# Nanobody substitutions against a streptococcal Rgg domain

The starting design was a 124-residue nanobody (VHH) with no reliably modelled position on its target, an HTH-type transcriptional regulator Rgg C-terminal domain-containing protein from an unclassified Streptococcus. Nothing was tested at the bench: all structures and outcomes were computed.

Target (possibly a single domain): MIKDHFYSENEAYHRTVYLYAKGEFLYRKGEKEIGLEKMEQAIQVLSILDCKDSANYYKQGLQELINKS

Starting nanobody: DVQLVESGGGLVQPGGSLRLSCAYSGSISSGMTVDWYRQAPGKERELVAGILVFFSGYADSTNYADSVKGRFTISRDSAKNTVYLQMNSLKPEDTAVYYCNARVYPFYGIDEYWGQGTQVTVSS

This is the structural model for those sequences.
Amino acid sequence: MIKDHFYSENEAYHRTVYLYAKGEFLYRKGEKEIGLEKMEQAIQVLSILDCKDSANYYKQGLQELINKS
Amino acid sequence: DVQLVESGGGLVQPGGSLRLSCAYSGSISSGMTVDWYRQAPGKERELVAGILVFFSGYADSTNYADSVKGRFTISRDSAKNTVYLQMNSLKPEDTAVYYCNARVYPFYGIDEYWGQGTQVTVSS
């Protein structure tokens, strides 16, 4: 029970981090619109998963990426 | 923390080949992006190739600068914690210091690491 619940949350978290990482990868290679969409979706999903510290941290990372151009 | 060590640079003639290695160590939780950048004297650093690797069974994603497509191949060997840049059909324009860059994704945040660089010189 606890193990299964933990695996589900951990898997959902890792899939969401992948979505962010893929978005950043695409953004840096020049596909900025699609990259931003994926990063923003990942931040939203982190908020839904009650991972708001992570969501805020990735939001800051997104802003730094944009500011660095 | 993650440490990156580049190797495999050297002097080659035009048309030759080199294989660069970026060995990484340390804790990597979900995955990473490893990019190769290069910087020639007097020029800005430019992205050459990148690979996105996630340890949850996702397929790798790769990207290449137009100037190297078809000549360079990025790959990895996860058993050796190493990312490779195979450079074929080298041209004098490829002469630069090549840097490995890693972006890792801990529980929250993004950590970025750079290697010290390896010199590639393509000269007749």

Numbering runs sequentially along each chain, without an antibody scheme. Each variant was compared with the baseline, the best design up to that point.

## Y105F and P106E

Y105F with P106E, both in CDR3, made for a worse predicted binder. Neither variant nor baseline had a dependable pose, so contacts offered no explanation.

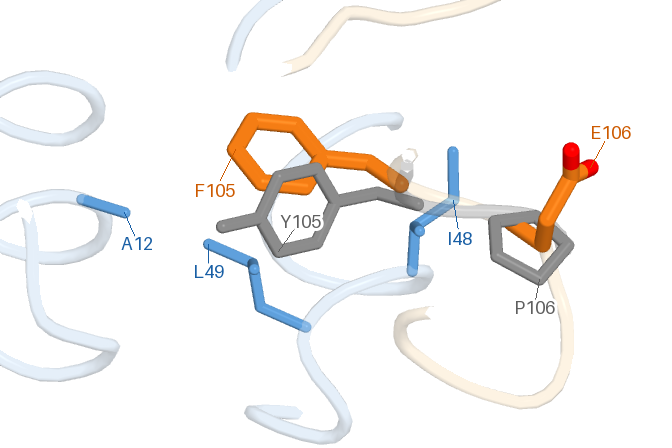
Y105F and P106E near target A12, I48 and L49, with the old binder laid onto the new pose (old side chains gray, new ones orange, target residues blue). Each close-up shows one of several predicted models, with close polar atoms joined by dashes; only those that persist from model to model count as bonds in the text.

## T33S and Y105L

With T33S in CDR1 and Y105L in CDR3, the modelled interaction was weakened. The placement remained uncertain, and neither substitution could be singled out.

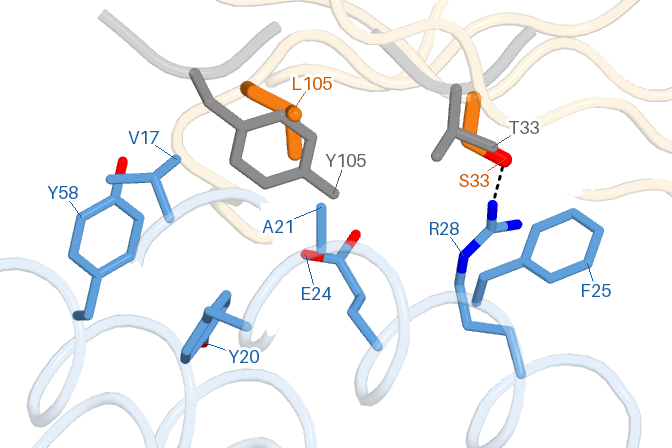
T33S and Y105L near target Y20, A21, E24 and F25.

## P106S

P106S was predicted to enhance affinity. The nanobody now had a defined pose, with a backbone hydrogen bond from S106 to target Y58. Replacing proline frees a backbone NH and loosens the chain, which may have let CDR3 settle against the helical surface. P106S entered the baseline.

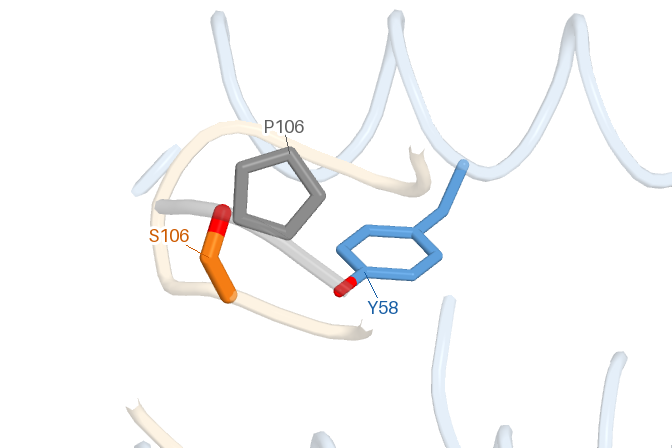
P106S beside target Y58.

## Y105F

The Y105F variant lost a great deal of predicted affinity. Y105 had rested against target Y20 and A21 and hydrogen-bonded to target E24. Phenylalanine lacks only the hydroxyl, yet the pose became unreliable, suggesting that this bond helped anchor CDR3.

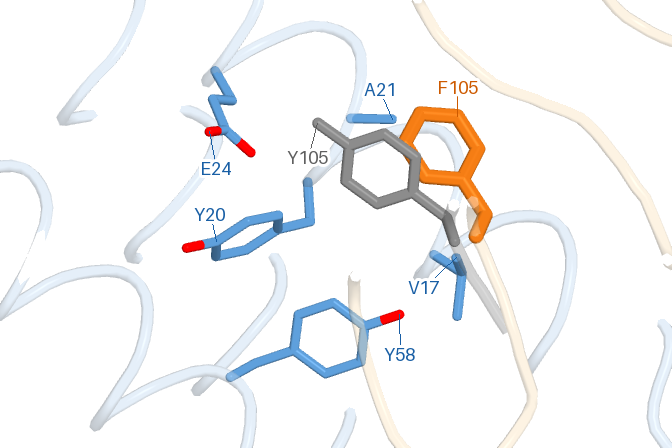
Y105F near target Y20, A21 and E24, with the variant laid onto the earlier pose.

## G31R and F54E

When G31R in CDR1 and F54E in CDR2 were made, computed recognition of the target improved. G31 had made no lasting contact, whereas R31 lay against target H14 and V17. F54 had touched target V17, Y18 and A21; E54 kept Y18, hydrogen-bonded to it and formed a salt bridge with target K22. An acid plausibly suited this polar, positive patch.

The pose also shifted. Among other changes, binder F55 reached target Y18 and the backbone of binder T62 bonded to target K29, while binder T33 drew back from target F25. Neither substitution could be credited alone, and both were kept.

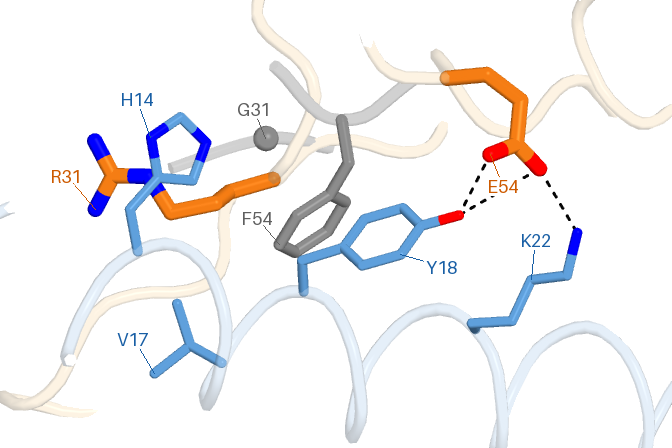
G31R and F54E with target H14, V17, Y18 and K22, the old binder laid onto the new pose.

## F107V

Given F107V in CDR3, the nanobody was expected to bind better. Valine kept the contact with target Y13 and the backbone hydrogen bond to target S54, but no longer packed against S54. Binder Y105 gained target V17 and stopped packing on target E24, while binder D35 and Y37 lost their bonds to target R28. These contacts did not clearly explain the gain, though a smaller side chain may have seated the loop better. F107V joined the baseline.

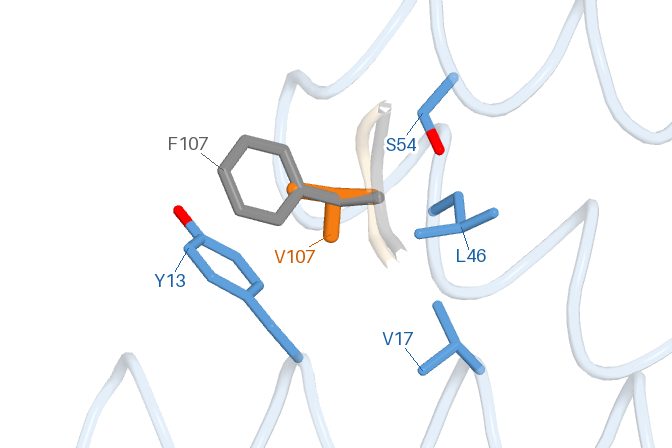
F107V among target Y13, V17, L46 and S54.

## Y105L

Y105L made for a far worse predicted binder. Tyrosine had covered target V17, Y20 and A21 while hydrogen-bonding to E24. Leucine offers neither a flat ring nor a hydroxyl, and the variant had no trustworthy pose.

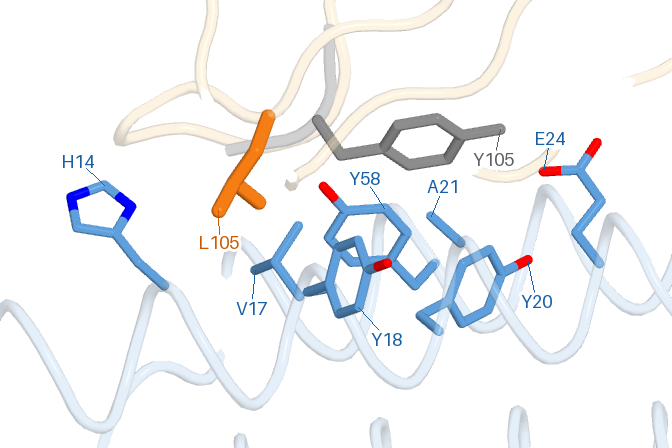
Y105L near target V17, Y20, A21 and E24.

## Y105V

In the Y105V variant, the modelled interaction was greatly weakened. The pose again became uncertain. Valine is shorter still, and presumably could neither fill the tyrosine's site nor satisfy target E24.

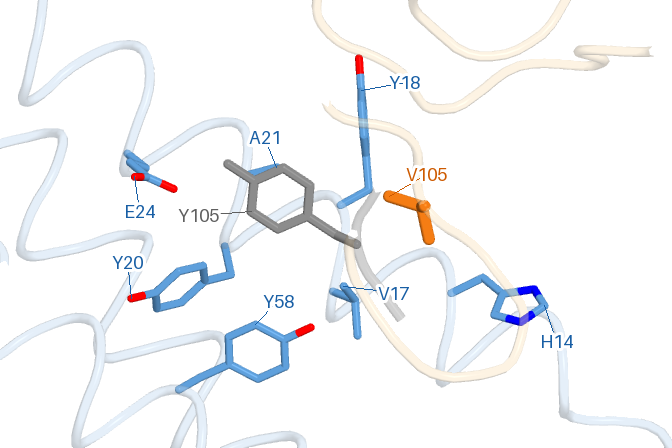
Y105V near target V17, Y20, A21 and E24.

## R31I and F55G

R31I with F55G was predicted to reduce affinity sharply. R31 had leaned on target H14 and V17, and F55, in CDR2, on target R15 and Y18. With both long side chains gone from this stretch of helix, no convincing placement remained. Their separate costs were unknown.

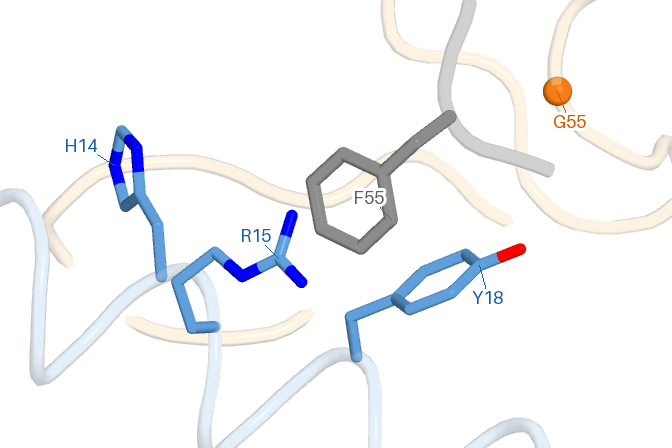
F55G near target H14, R15 and Y18.

## L52F

The L52F variant, altered in CDR2, roughly kept its predicted affinity. Phenylalanine retained leucine's contacts with target A21, K22 and F25 and added Y18. Some packing appeared elsewhere, but binder S61 lost its hydrogen bond to target K22, so gains and losses may have cancelled. The baseline retained leucine.

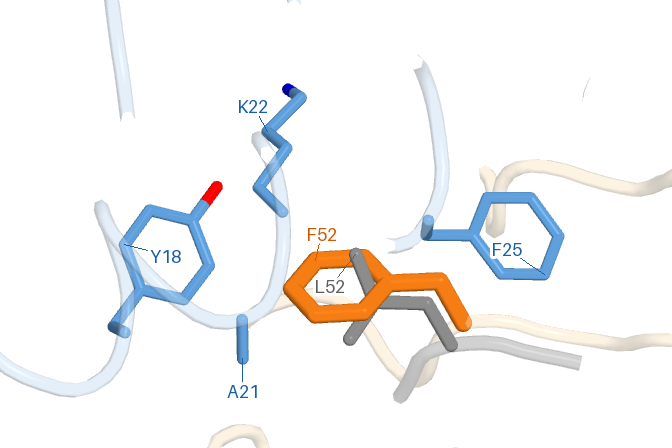
L52F against target Y18, A21, K22 and F25.

## Y105F

When Y105F was made on the current baseline, computed recognition deteriorated. This time the pose held, and the ring touched target V17, Y20, A21, E24 and Y58. The hydrogen bond to E24 was gone, however, and the broader packing apparently could not replace it.

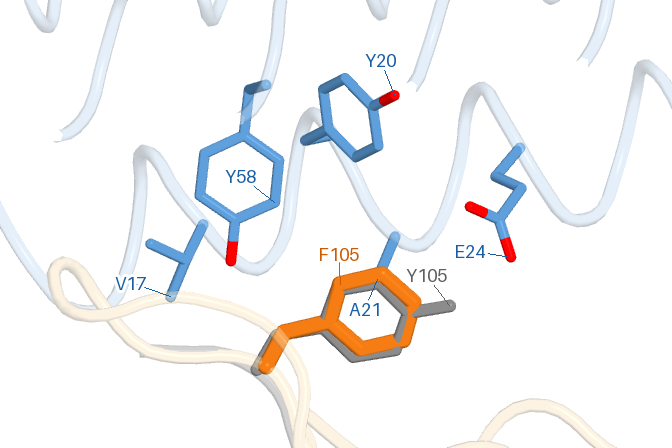
Y105F against target V17, Y20, A21, E24 and Y58.

## F55G and V107Y

Given F55G and V107Y, the nanobody was expected to bind much worse. Y107 kept valine's contacts and added packing on target C51 and S54, but G55 gave up target R15 and Y18. Losing the F55 ring was a plausible cause, although renewed bulk at 107 could also have hurt.

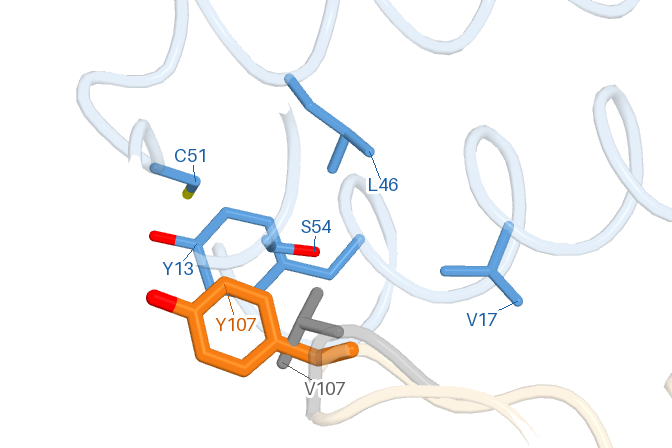
V107Y among target Y13, C51 and S54.

## S30L and F55Y

S30L in CDR1 with F55Y made for a worse predicted binder. S30 had hydrogen-bonded to target H14, which a leucine side chain cannot do, and L30 found no stable partner. Y55 stayed on target Y18 but lost R15. Either loss could have mattered.

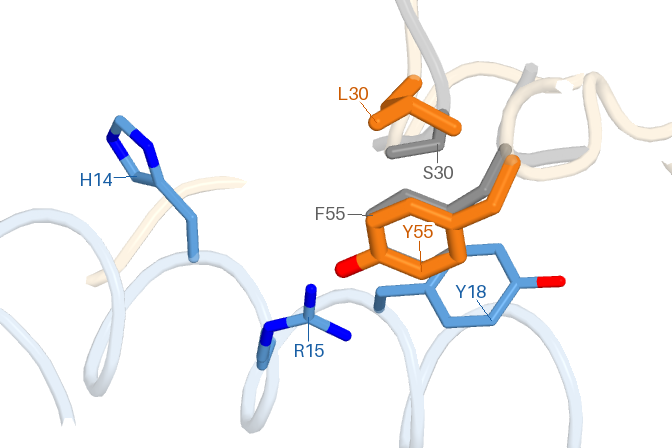
S30L and F55Y near target H14, R15 and Y18.

## I110A

In the I110A variant, the modelled interaction was weakened. This CDR3 position kept its backbone hydrogen bond to target Y57 but stopped packing against target Y57 and Y58. A methyl group was probably too small to reach those rings.

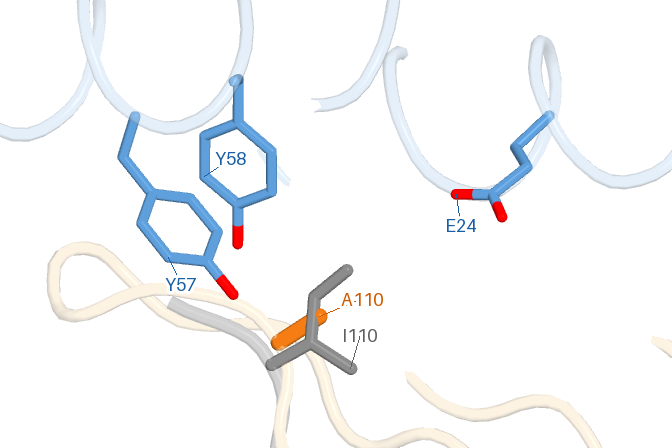
I110A near target Y57 and Y58.

## R31I and V107D

R31I with V107D was predicted to reduce affinity severely. The pose was no longer dependable. The pair removed the arginine lying on target H14 and V17 and put a charge where valine had met target Y13. Burying an aspartate is usually costly, but its share of the loss was not isolated.

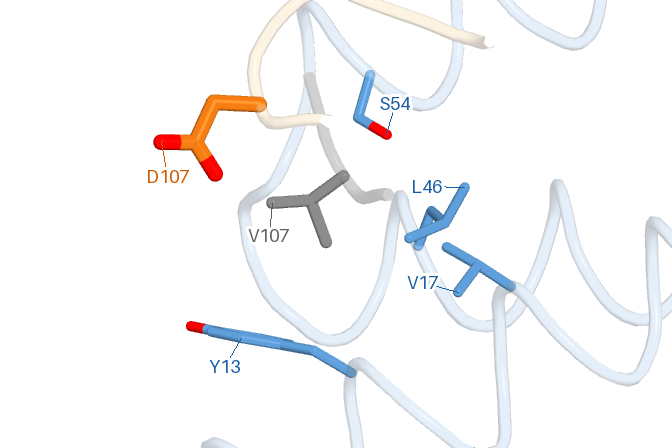
V107D near target Y13, V17, L46 and S54, with the variant laid onto the earlier pose.

## L52P

The L52P variant lost much of its predicted affinity. Proline exchanged leucine's contacts with target A21, K22 and F25 for Y18 alone, and the pose moved. Binder E54 and S61 lost their bonds to target K22, and binder F55 left target R15. New framework contacts with target F25 and R28 did not compensate. Proline's rigid ring may have distorted CDR2.

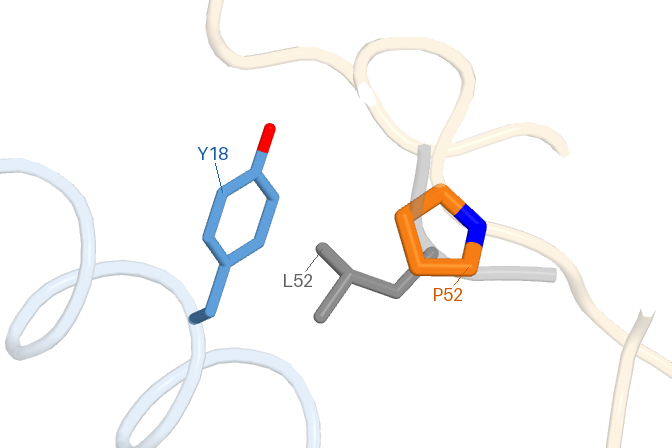
L52P beside target Y18, with the old binder laid onto the new pose.

## T33F and F55E

When T33F and F55E were made, computed recognition deteriorated. T33 had only grazed target F25, whereas F33 packed against target E24, F25 and R28. E55 lost the hold on target R15 and Y18, despite a charge that might have suited arginine. That loss may have outweighed the new packing, but neither substitution was tried alone.

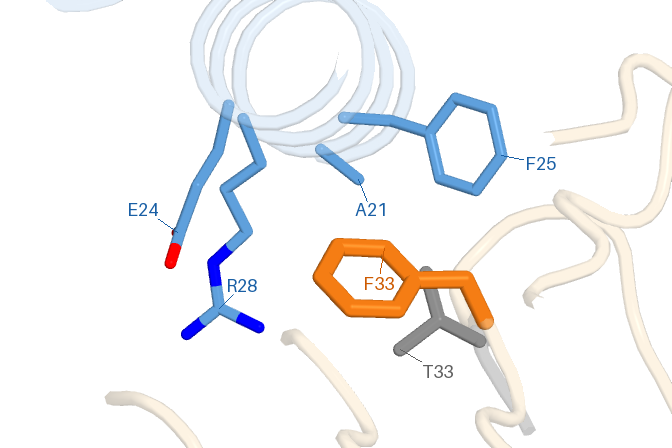
T33F against target E24, F25 and R28.

## I110V

Given I110V, the nanobody was expected to bind about as well as before. Valine stopped packing on target Y57 but kept the backbone hydrogen bond to it and still touched target Y58. Unlike alanine, it seemed large enough for the site. The baseline retained isoleucine.

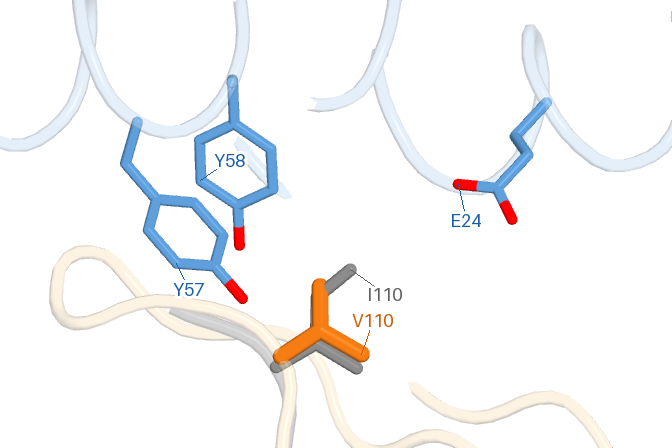
I110V near target Y57 and Y58.

## The resulting design

The best design carried G31R, F54E, P106S and F107V. It was predicted to bind far better than the start, with a confidently modelled interface.

Final nanobody: DVQLVESGGGLVQPGGSLRLSCAYSGSISSRMTVDWYRQAPGKERELVAGILVEFSGYADSTNYADSVKGRFTISRDSAKNTVYLQMNSLKPEDTAVYYCNARVYSVYGIDEYWGQGTQVTVSS

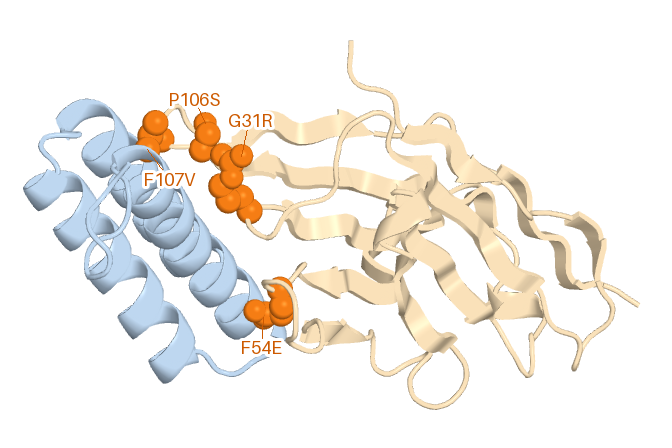
The final complex, with the target pale blue, the binder pale orange and side chains that differ from the start as orange spheres.

## What the predictions favored

In CDR3, the predictions most clearly favored tyrosine at 105, with its ring on target V17, Y20 and A21 and its hydroxyl on E24, which also formed a salt bridge with binder R103. Serine beat proline at 106, valine beat phenylalanine at 107, and 110 suited isoleucine or valine. Backbone bonds from binder 106, 107, 109 and 110 tied this loop to target S54, Y57 and Y58.

In CDR2, position 52 suited leucine or phenylalanine against target A21, K22 and F25. Evidence from paired substitutions also favored S30 and R31 by target H14, an acid at 54 facing target K22, and F55 on target R15 and Y18. Framework residues S61, T62 and N63 extended the interface across target K22, F25 and K29.

The models argued against phenylalanine, leucine or valine at 105, proline at 52 and alanine at 110. Every pair that replaced R31 or F55 also fared worse, so the predictions favored leaving both in place.